The surface this binder covers is a strand-rich face of the target, with loops and two helical patches around it. Much of it is greasy, with aromatic rings and branched aliphatic side chains, while lysines and an arginine supply positive charge. The target is a glyoxalase from Planctomycetia, and the stretch shown may be one domain of it. Every structure here is computed, and so is every effect, judged by how well a model rates the predicted interface; nothing is measured.

Target sequence: MQRREMLLTPFGLLAATAIGEQTLAALVDGDKDKKEYLIKECGLTYDHLGIPTDQEMKWDTYLDNLKIHIQEYENDPFGIEWMKFESGCPLPEIIQKRPHVAFVVNDIEKAAKGFEMLVPISEPRPGMKTCFIVHKGIGIEFVVRAK

The binder is a 63-residue miniprotein whose target-facing side chains come from two helices, called helix 1 and helix 2 below.

Starting binder sequence: SERAREQIRSLRSALRALDNRIRPLERRIAGGDASPEERETLKSLRTIKSIARDFLRDVEAEA

Computed backbone of the complex, before any changes:
Amino acid sequence: MQRREMLLTPFGLLAATAIGEQTLAALVDGDKDKKEYLIKECGLTYDHLGIPTDQEMKWDTYLDNLKIHIQEYENDPFGIEWMKFESGCPLPEIIQKRPHVAFVVNDIEKAAKGFEMLVPISEPRPGMKTCFIVHKGIGIEFVVRAK
Amino acid sequence: SERAREQIRSLRSALRALDNRIRPLERRIAGGDASPEERETLKSLRTIKSIARDFLRDVEAEA
């Protein structure tokens, strides 16, 4: 009862659930098949790299609700979204302290299915839906933009 | 395709930017000067680099 049931009670159930959810999300099999599903069925396309910074720079945008100064990746020579978080930002510490990578998808709910949700689907800007999932200890952002 | 070429350019730029942040942290770790927070930052950067490289490989194979 001890070893297997302890792995299956609080932490083990979460680990087994995460493994089961990843298997379910791969309507094909394995991590390779999940990537192919994201690319072929969800239209996974690289969008940007987001990096937190404490350095001052010319900020393009201030997201008042989130307390984030942004230098937009379109204006950066390397396509980096630079972010400075003010006190009171409601986002998880992982998003505020660590870099993230973002992908455009054609269906955010479909792409996020089977992953651990870090930031729920929201619309931080008009016409832009995003969420963050957790993958290997970092945030992956899925983005859908209105036409 | 043009979409694939755009992704390849963006991913290669991101990989260069990642290396520019990774290499200094690796030097600090090798010198015994890195804090626990710096070690976690390096781990995060390497994870993102691995993801970006794997995706780049897939885009190049489809091209």

On the target, the greasy part includes Ile39, Tyr46, Leu49, Ile51, Phe78, Val101, Phe103 and Ile138, and the positive charges include Lys35, Lys97 and Arg98. The model finds no pose it trusts for the starting binder, so at first nobody can say which target residues its side chains touch. Each design below changes the running best, which is replaced only when a design is predicted to beat it.

What happens when Ile51, in helix 2 of the binder, becomes methionine? The mutation is Ile51Met, exchanging a stiff, branched side chain for a longer, flexible one of similar greasiness. The old residue's contacts are unknown.

Result: Ile51Met is expected to hurt, and the running best stays as it is. There is still no trustworthy pose, so no contact explains the drop. A floppier side chain may simply be harder to hold in place.

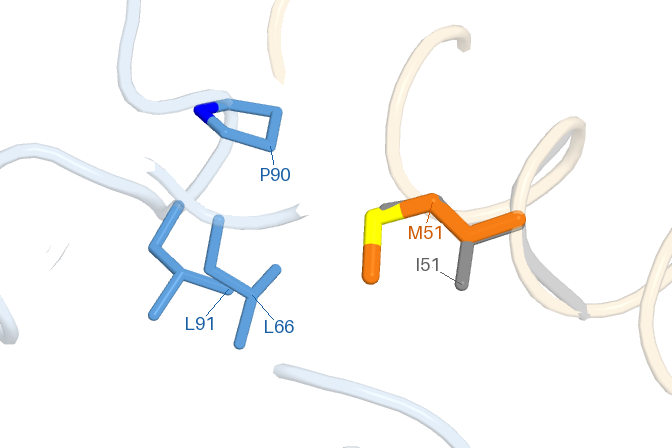
Close-up of Ile51Met, with the old side chain gray, the new one orange and the target's Leu66, Pro90 and Leu91 blue; the old binder is laid onto the new pose. In every panel, a dashed line is a polar contact in that particular model; some don't hold up in repeat predictions, and the text doesn't count them.

Could a charge be welcome in the middle of helix 1? Ala14Glu replaces a tiny, neutral side chain with a longer, acidic one. What Ala14 touches is not yet known.

Result: this mutation is expected to hurt, so Ala14 is kept. The pose remains uncertain. One cautious reading is that a bulky charge is costly if this position faces a greasy surface.

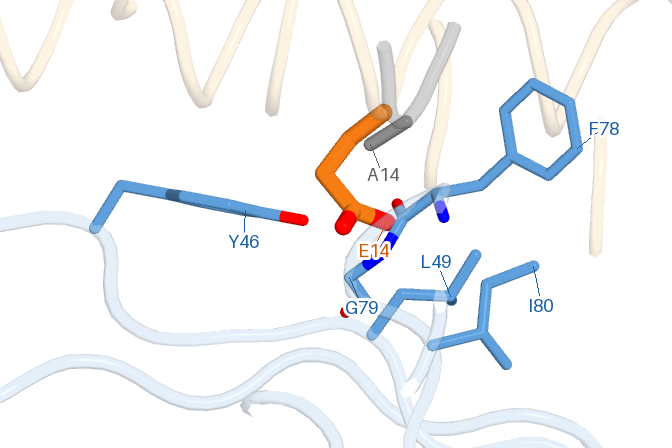
Close-up of Ala14Glu, with the target's Tyr46, Leu49, Phe78, Gly79 and Ile80.

How does helix 2 respond to losing an acid? Asp54His swaps a negative side chain for a larger ring that is mostly neutral. Again, the old residue has no reliable contacts to report.

Result: Asp54His is expected to hurt, and Asp54 stays. No dependable contact appears for the histidine either, so the contacts leave this one unexplained.

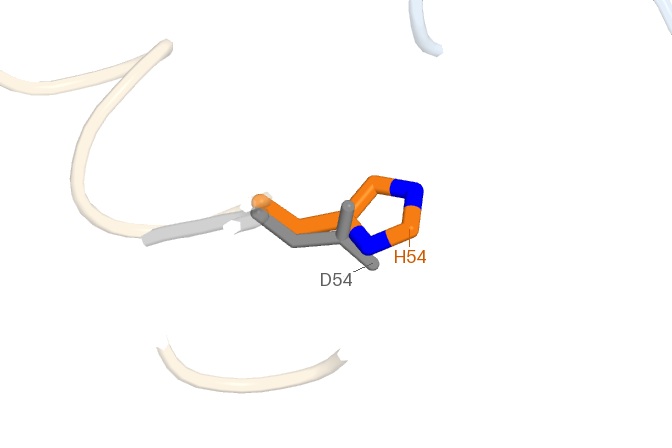
Close-up of Asp54His, with the old binder laid onto the new pose; no target residue is close enough to be drawn.

What might a long side chain do one position before Ala14? Ser13Lys, in helix 1, turns a short polar residue into a long, positively charged one. The contacts of Ser13 are unknown, as the running best still lacks a trusted pose.

Result: Ser13Lys is expected to help greatly and becomes the running best. Lys13 now lies against the target's Phe78. The likely reason is reach: a long side chain can stretch along the ring where serine is too short.

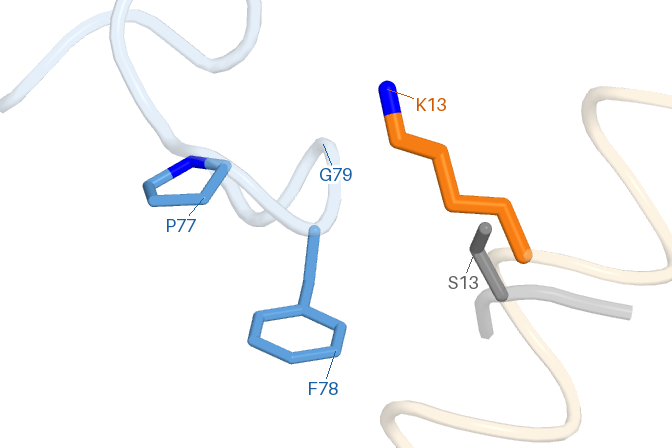
Close-up of Ser13Lys, with the target's Pro77, Phe78 and Gly79.

Does the length of an acid matter when its charge is kept? In helix 2, Glu37 forms a salt bridge with the target's Arg98. Glu37Asp keeps the negative charge but shortens the side chain.

Result: a large gain is expected, and Asp37 is carried forward. The salt bridge to Arg98 survives, while the binder's Ile48 loses its contact with the target's Leu49. Nothing in these contacts accounts for so big an improvement.

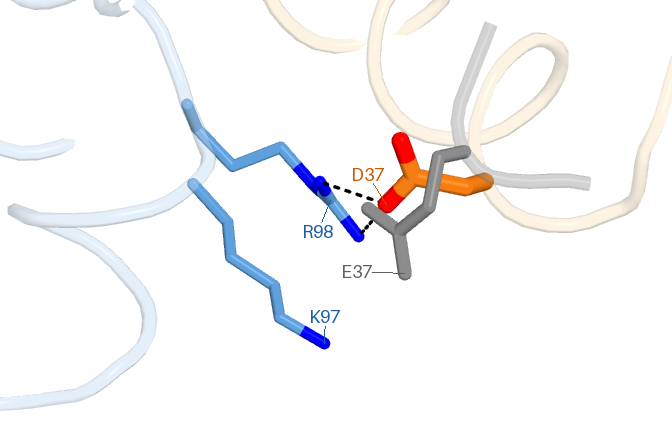
Close-up of Glu37Asp, with the target's Lys97 and Arg98.

What if three positions change at once? The mutations are Ser10Lys and Arg21Gln in helix 1, and Thr41Asn in helix 2. Before them, Ser10 touches the target's Tyr46, Arg21 lies against Ile51 and Trp82 of the target, and Thr41 rests on its Pro99.

Result: together they are expected to help, and all three join the running best. Lys10 stays on Tyr46, Gln21 keeps Ile51 but leaves Trp82, and Asn41 gains a hydrogen bond to Arg98. Binder residues Gln7 and Ser44 also pick up contacts, with Tyr46 and Pro99. The added polar contact may contribute, but this design cannot say which mutation earns the gain.

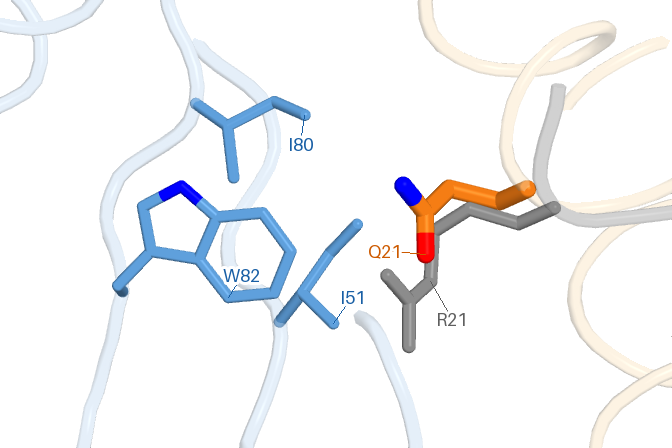
Close-up of Arg21Gln, one of the three mutations, with the target's Ile51, Ile80 and Trp82.

Would a large aromatic ring serve better than a hydrogen bond at position 41? In the running best, Asn41 bonds to the target's Arg98. Asn41Phe gives up that polar group for a broad, greasy one.

Result: Asn41Phe is expected to make little difference, so Asn41 remains. The ring touches Ile51, Pro52, Lys97, Arg98 and Pro99 of the target. Wider contact probably offsets the lost hydrogen bond.

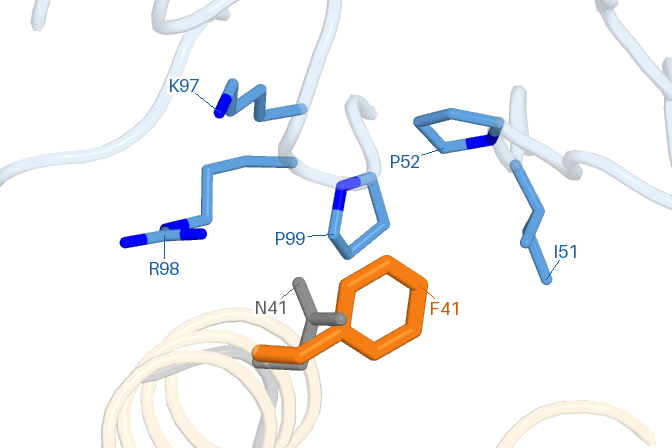
Close-up of Asn41Phe, with the target's Ile51, Pro52, Lys97, Arg98 and Pro99.

How much does a salt bridge near the end of helix 2 matter? Asp58 pairs with the target's Lys35 and also touches Ile39. Asp58Ser removes the charge but leaves a small polar group.

Result: no real change is expected, and Asp58 is retained. Ser58 makes a hydrogen bond to Lys35, while the binder's Asp54 moves into contact and forms its own salt bridge with that lysine. The remaining polar contacts may be enough to cover the loss.

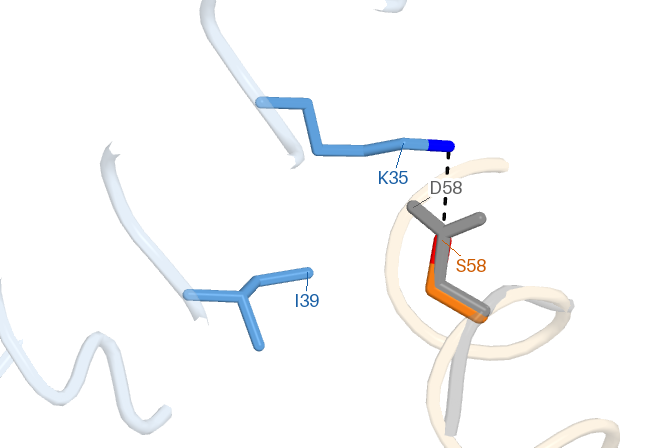
Close-up of Asp58Ser, with the target's Lys35 and Ile39.

Is there room for the largest side chain where helix 1 has one of the smallest? Ala17 touches Phe78 and Ile80 of the target. Ala17Trp puts a wide aromatic ring there.

Result: Ala17Trp is expected to leave the prediction about level, so Ala17 stays. Trp17 reaches Leu49, Ile51, Phe78, Ile80 and Trp82, and Lys10 gains a hydrogen bond to the backbone of the target's Asp47. Yet Gln7 and Ala14 let go of Tyr46, and Lys13 lets go of Phe78. Probably the bulky ring gains contact at its neighbors' expense.

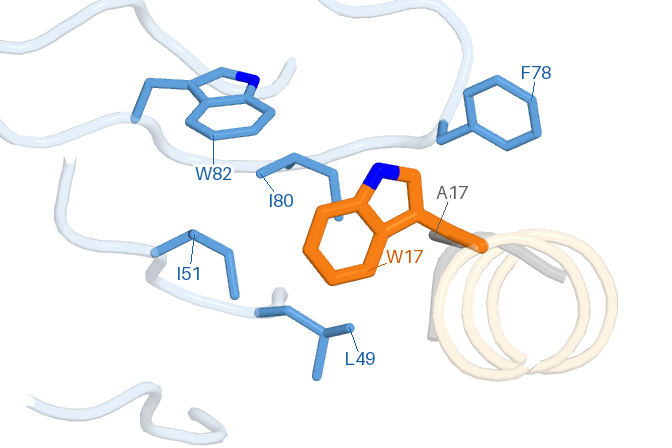
Close-up of Ala17Trp, with the target's Leu49, Ile51, Phe78, Ile80 and Trp82.

What becomes of helix 1 if two of its leucines are replaced together? Leu11 sits on the target's Tyr46 and Leu18 on its Leu49, while Glu62 in helix 2 only grazes Ile39. The mutations are Leu11Ala, Leu18Lys and Glu62Asp.

Result: this design is expected to hurt badly, and none of its mutations is kept. The model no longer settles on a trustworthy pose. Trimming one greasy side chain and charging another plausibly weakens the hold on Tyr46 and Leu49, though the three effects cannot be separated.

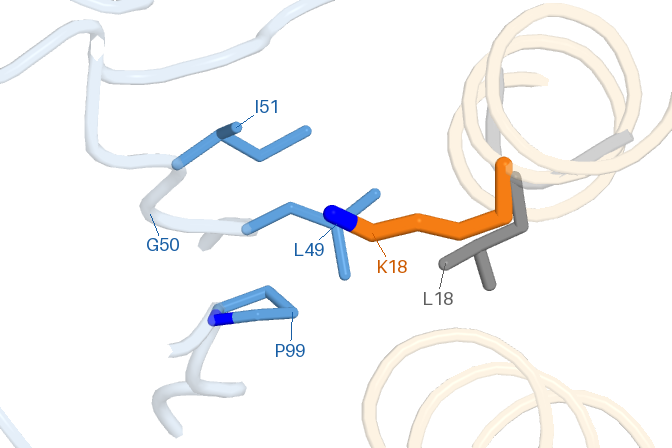
Close-up of Leu18Lys, one of the three mutations, with the target's Leu49, Gly50, Ile51 and Pro99; the variant is laid onto the earlier design's pose.

Does position 7 care whether its side chain is neutral or acidic? Gln7, early in helix 1, touches Thr45 and Tyr46 and makes a hydrogen bond to the backbone of Tyr46. Gln7Glu keeps nearly the same size but adds a negative charge.

Result: Gln7Glu is expected to be neutral, and Gln7 is kept. Glu7 preserves all of those contacts, although Asn41 loses its hydrogen bond to Arg98 elsewhere. The similar size and polarity of the two side chains likely explain the tolerance.

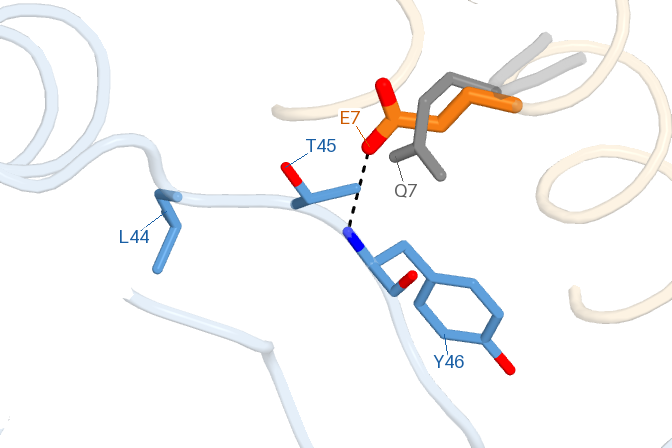
Close-up of Gln7Glu, with the target's Leu44, Thr45 and Tyr46.

Can an aromatic ring stand in for the acid at position 58? Asp58 still holds its salt bridge with Lys35 and its contact with Ile39. Asp58Tyr trades the charge for a much larger side chain.

Result: the outlook barely moves with Asp58Tyr, so the running best is unchanged. Tyr58 keeps the contact with Ile39 but has no salt bridge to Lys35. Greasy contact from the ring may make up for the missing charge.

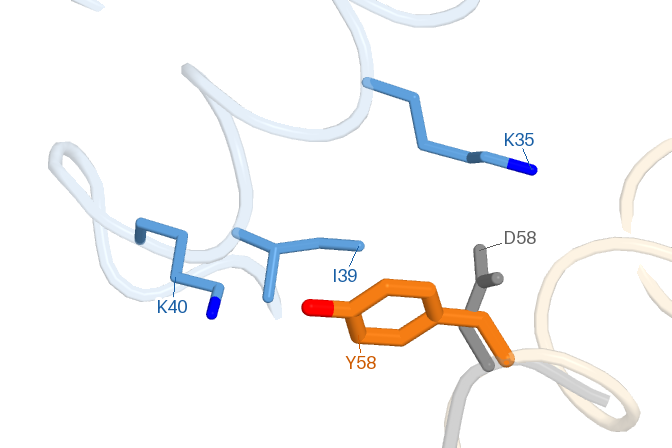
Close-up of Asp58Tyr, with the target's Lys35, Ile39 and Lys40.

What do two tryptophans in helix 2 bring, along with a subtle change in helix 1? Leu11 lies on Tyr46, Thr47 on Ile138, and Phe55 on Ile39, Leu44, Thr45, Tyr46 and Phe103, all on the target. The mutations are Leu11Ile, Thr47Trp and Phe55Trp.

Result: the combination is expected to hurt badly, and the running best keeps all three old residues. Ile11 stays on Tyr46, Trp47 adds Lys136, and Trp55 gains Lys35 but loses Thr45 and Tyr46. New salt bridges form from Lys10 to Asp47 and from Asp37 to Lys97. Meanwhile, Asn41 loses Arg98, Ile48 loses Val101 and the binder's Ile51 loses Ile138. The extra bulk may disturb neighboring contacts, but no single mutation can be blamed.

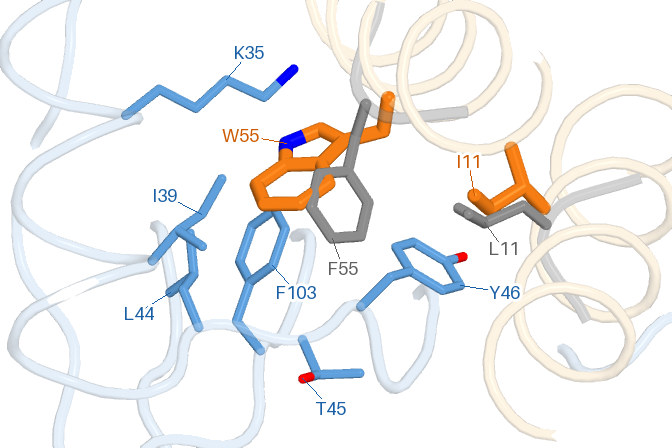
Close-up of Phe55Trp and Leu11Ile, with the target's Lys35, Ile39, Leu44, Thr45, Tyr46 and Phe103.

Is the negative charge at position 37 essential? Asp37 forms a salt bridge with the target's Arg98. Asp37Asn keeps the size and polarity but removes the charge.

Result: Asp37Asn is expected to perform about equally, so Asp37 stays. Asn37 makes a hydrogen bond to Arg98, and Glu40 of the binder also comes to rest on that arginine, while Ser44 leaves Pro99. A polar side chain of this size seems sufficient here, even uncharged.

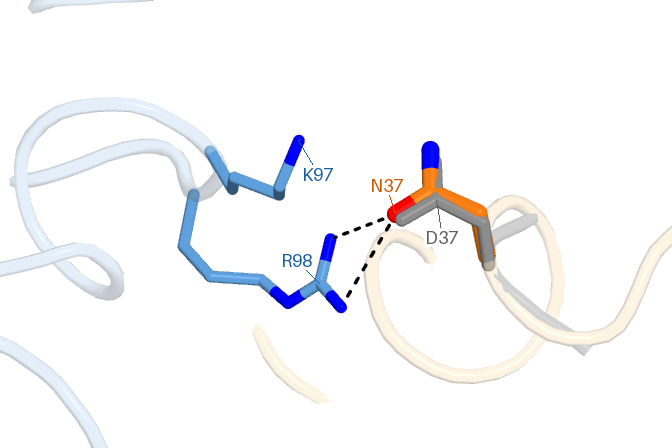
Close-up of Asp37Asn, with the target's Lys97 and Arg98.

What if three contact positions are altered together, each in a different way? Lys13 lies on Phe78 and makes a hydrogen bond to the backbone of Pro77, Ala17 touches Phe78 and Ile80, and Asp58 engages Lys35 and Ile39. The mutations are Lys13Arg, Ala17Gly and Asp58Leu.

Result: the trio is expected to make no clear difference, and none is carried forward. Arg13 touches Pro77 and Phe78, Gly17 has only slight contact with Phe78 and Ile80, and Leu58 keeps Ile39 without the salt bridge. Arg16 newly meets Phe78. Arginine is long and positive like lysine, which may help maintain that corner, but gains and losses could also be canceling out.

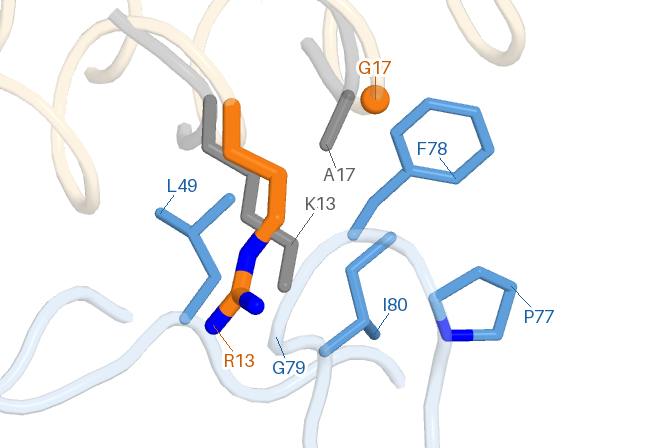
Close-up of Lys13Arg and Ala17Gly, with the target's Leu49, Pro77, Phe78, Gly79 and Ile80.

Can a new aromatic ring in helix 1 pay for a lost leucine? Leu11 rests on Tyr46, Gln21 on the target's Ile51, and Asn41 bonds to Arg98. The mutations are Leu11Gln, Gln21Phe and Asn41Gln.

Result: a severe loss is expected, so the running best stands. Gln11 still touches Tyr46, Phe21 reaches Ile51, Ile80 and Trp82, and Gln41 keeps its bond to Arg98. Gln7, however, loses its contacts with Tyr46. Putting a polar side chain in place of Leu11 is a plausible weakness, but the design does not isolate it.

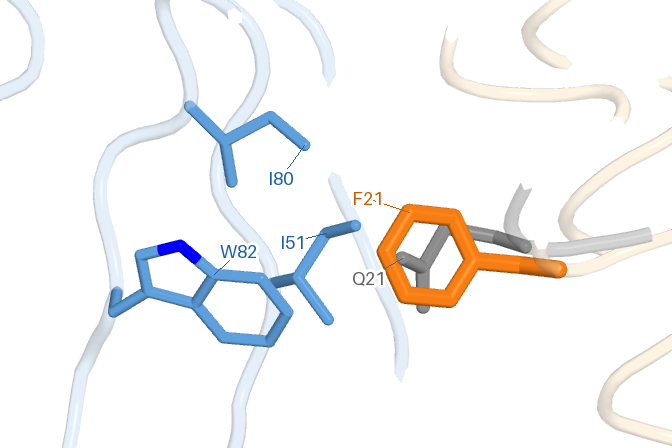
Close-up of Gln21Phe, one of the three mutations, with the target's Ile51, Ile80 and Trp82.

Does position 55 need a ring, or just something greasy? Phe55, in helix 2, touches Ile39, Leu44, Thr45, Tyr46 and Phe103. Phe55Leu stays greasy but is smaller and not aromatic.

Result: Phe55Leu is expected to hurt, and Phe55 is kept. Leu55 still meets Ile39, Leu44 and Phe103 but no longer Thr45 or Tyr46. Since this mutation stands alone, the loss can be tied to it, and the smaller side chain's reduced coverage is the likely cause.

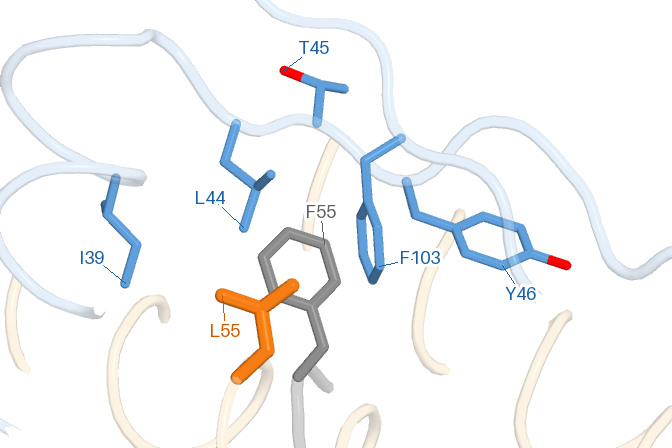
Close-up of Phe55Leu, with the target's Ile39, Leu44, Thr45, Tyr46 and Phe103.

What if position 41 returns to the residue it had at the start? Asn41 makes its hydrogen bond to Arg98. Asn41Thr removes the amide and restores a small, branched side chain.

Result: Asn41Thr is expected to change almost nothing, so Asn41 remains. Thr41 rests on Pro99 instead, and Glu40 touches Arg98 while Ser44 leaves Pro99. Contact with the proline may balance the lost hydrogen bond. It also suggests that Asn41 alone does not account for the gain it arrived with.

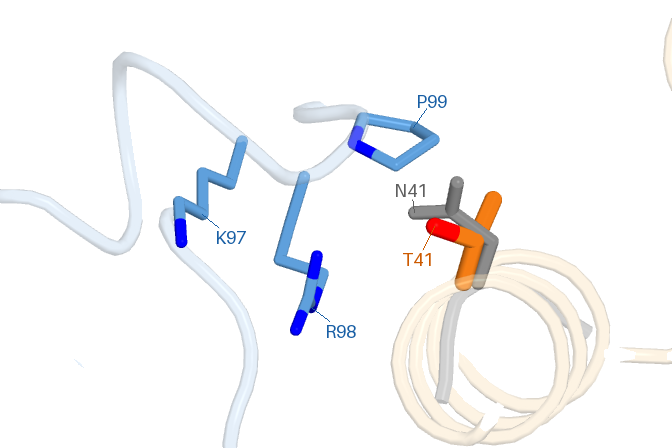
Close-up of Asn41Thr, with the target's Lys97, Arg98 and Pro99.

Is it the charge or the length of Lys13 that counts? Lys13 lies on Phe78 and makes a hydrogen bond to the backbone of Pro77. Lys13Gln removes the charge but leaves a fairly long, polar side chain.

Result: Lys13Gln is expected to do about as well, and Lys13 is retained. Gln13 makes the same contacts with Pro77 and Phe78. Length and polarity therefore seem to matter more here than positive charge.

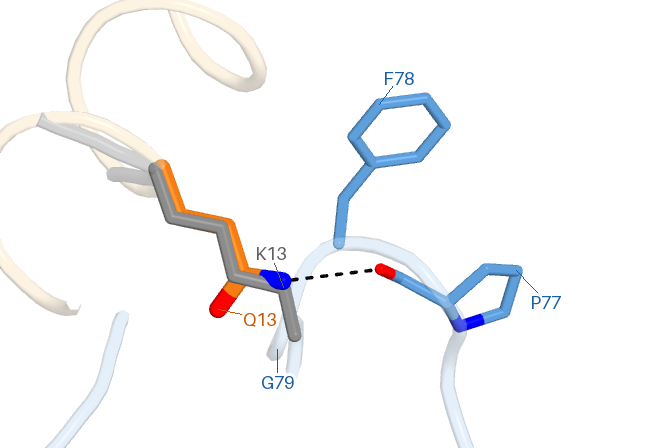
Close-up of Lys13Gln, with the target's Pro77, Phe78 and Gly79.

The overall best is the running best that carries Ser10Lys, Ser13Lys, Arg21Gln, Glu37Asp and Thr41Asn. It is predicted to be far better than the starting binder, and the model is now confident of its interface.

Final binder sequence: SERAREQIRKLRKALRALDNQIRPLERRIAGGDASPDERENLKSLRTIKSIARDFLRDVEAEA

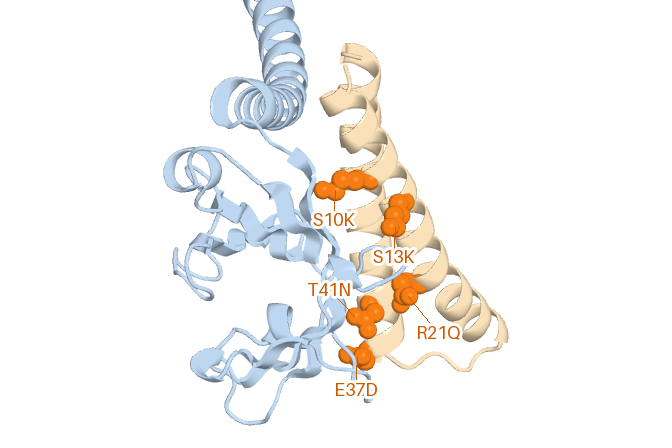
The whole final complex, with the target pale blue, the binder pale orange and the side chains that differ from the start shown as orange spheres.

What, then, does this target want from a binder? The predictions favor a greasy core flanked by polar contacts. In helix 2, position 55 wants a large aromatic side chain: phenylalanine covers the patch from Ile39 to Phe103, and leucine alone is expected to hurt. Tryptophan there is doubtful, having been tried only within a losing group. Ile48 and Ile51 of the binder add greasy contacts around Val101 and Ile138, and methionine at position 51 is predicted to be worse.

In helix 1, Leu11 and Leu18 meet Tyr46 and Leu49. Keeping both is the safer choice, since every design that alters either is expected to fare far worse, though always with other mutations present. Ala14 sits between the same two target residues, where glutamate is unfavorable.

Around this core, position 13 wants a long polar side chain to reach Pro77 and Phe78. Lysine and glutamine look equivalent, and arginine is tolerated within a group. Position 37 favors aspartate or asparagine facing Arg98 over the longer glutamate, for reasons the contacts do not reveal. Lys10 and Gln21 belong to a helpful trio, but their separate shares are unknown.

Other positions are forgiving. Position 7 accepts glutamine or glutamate, position 17 alanine or tryptophan, position 41 asparagine, threonine or phenylalanine, and position 58 aspartate, serine or tyrosine. The predictions advise against shrinking Phe55, placing an acid at position 14, or disturbing the helix 1 leucines. They also caution that more contacts do not guarantee a better design: Trp17 and Phe41 both touch more of the target, yet neither is expected to improve on the smaller residue it replaces.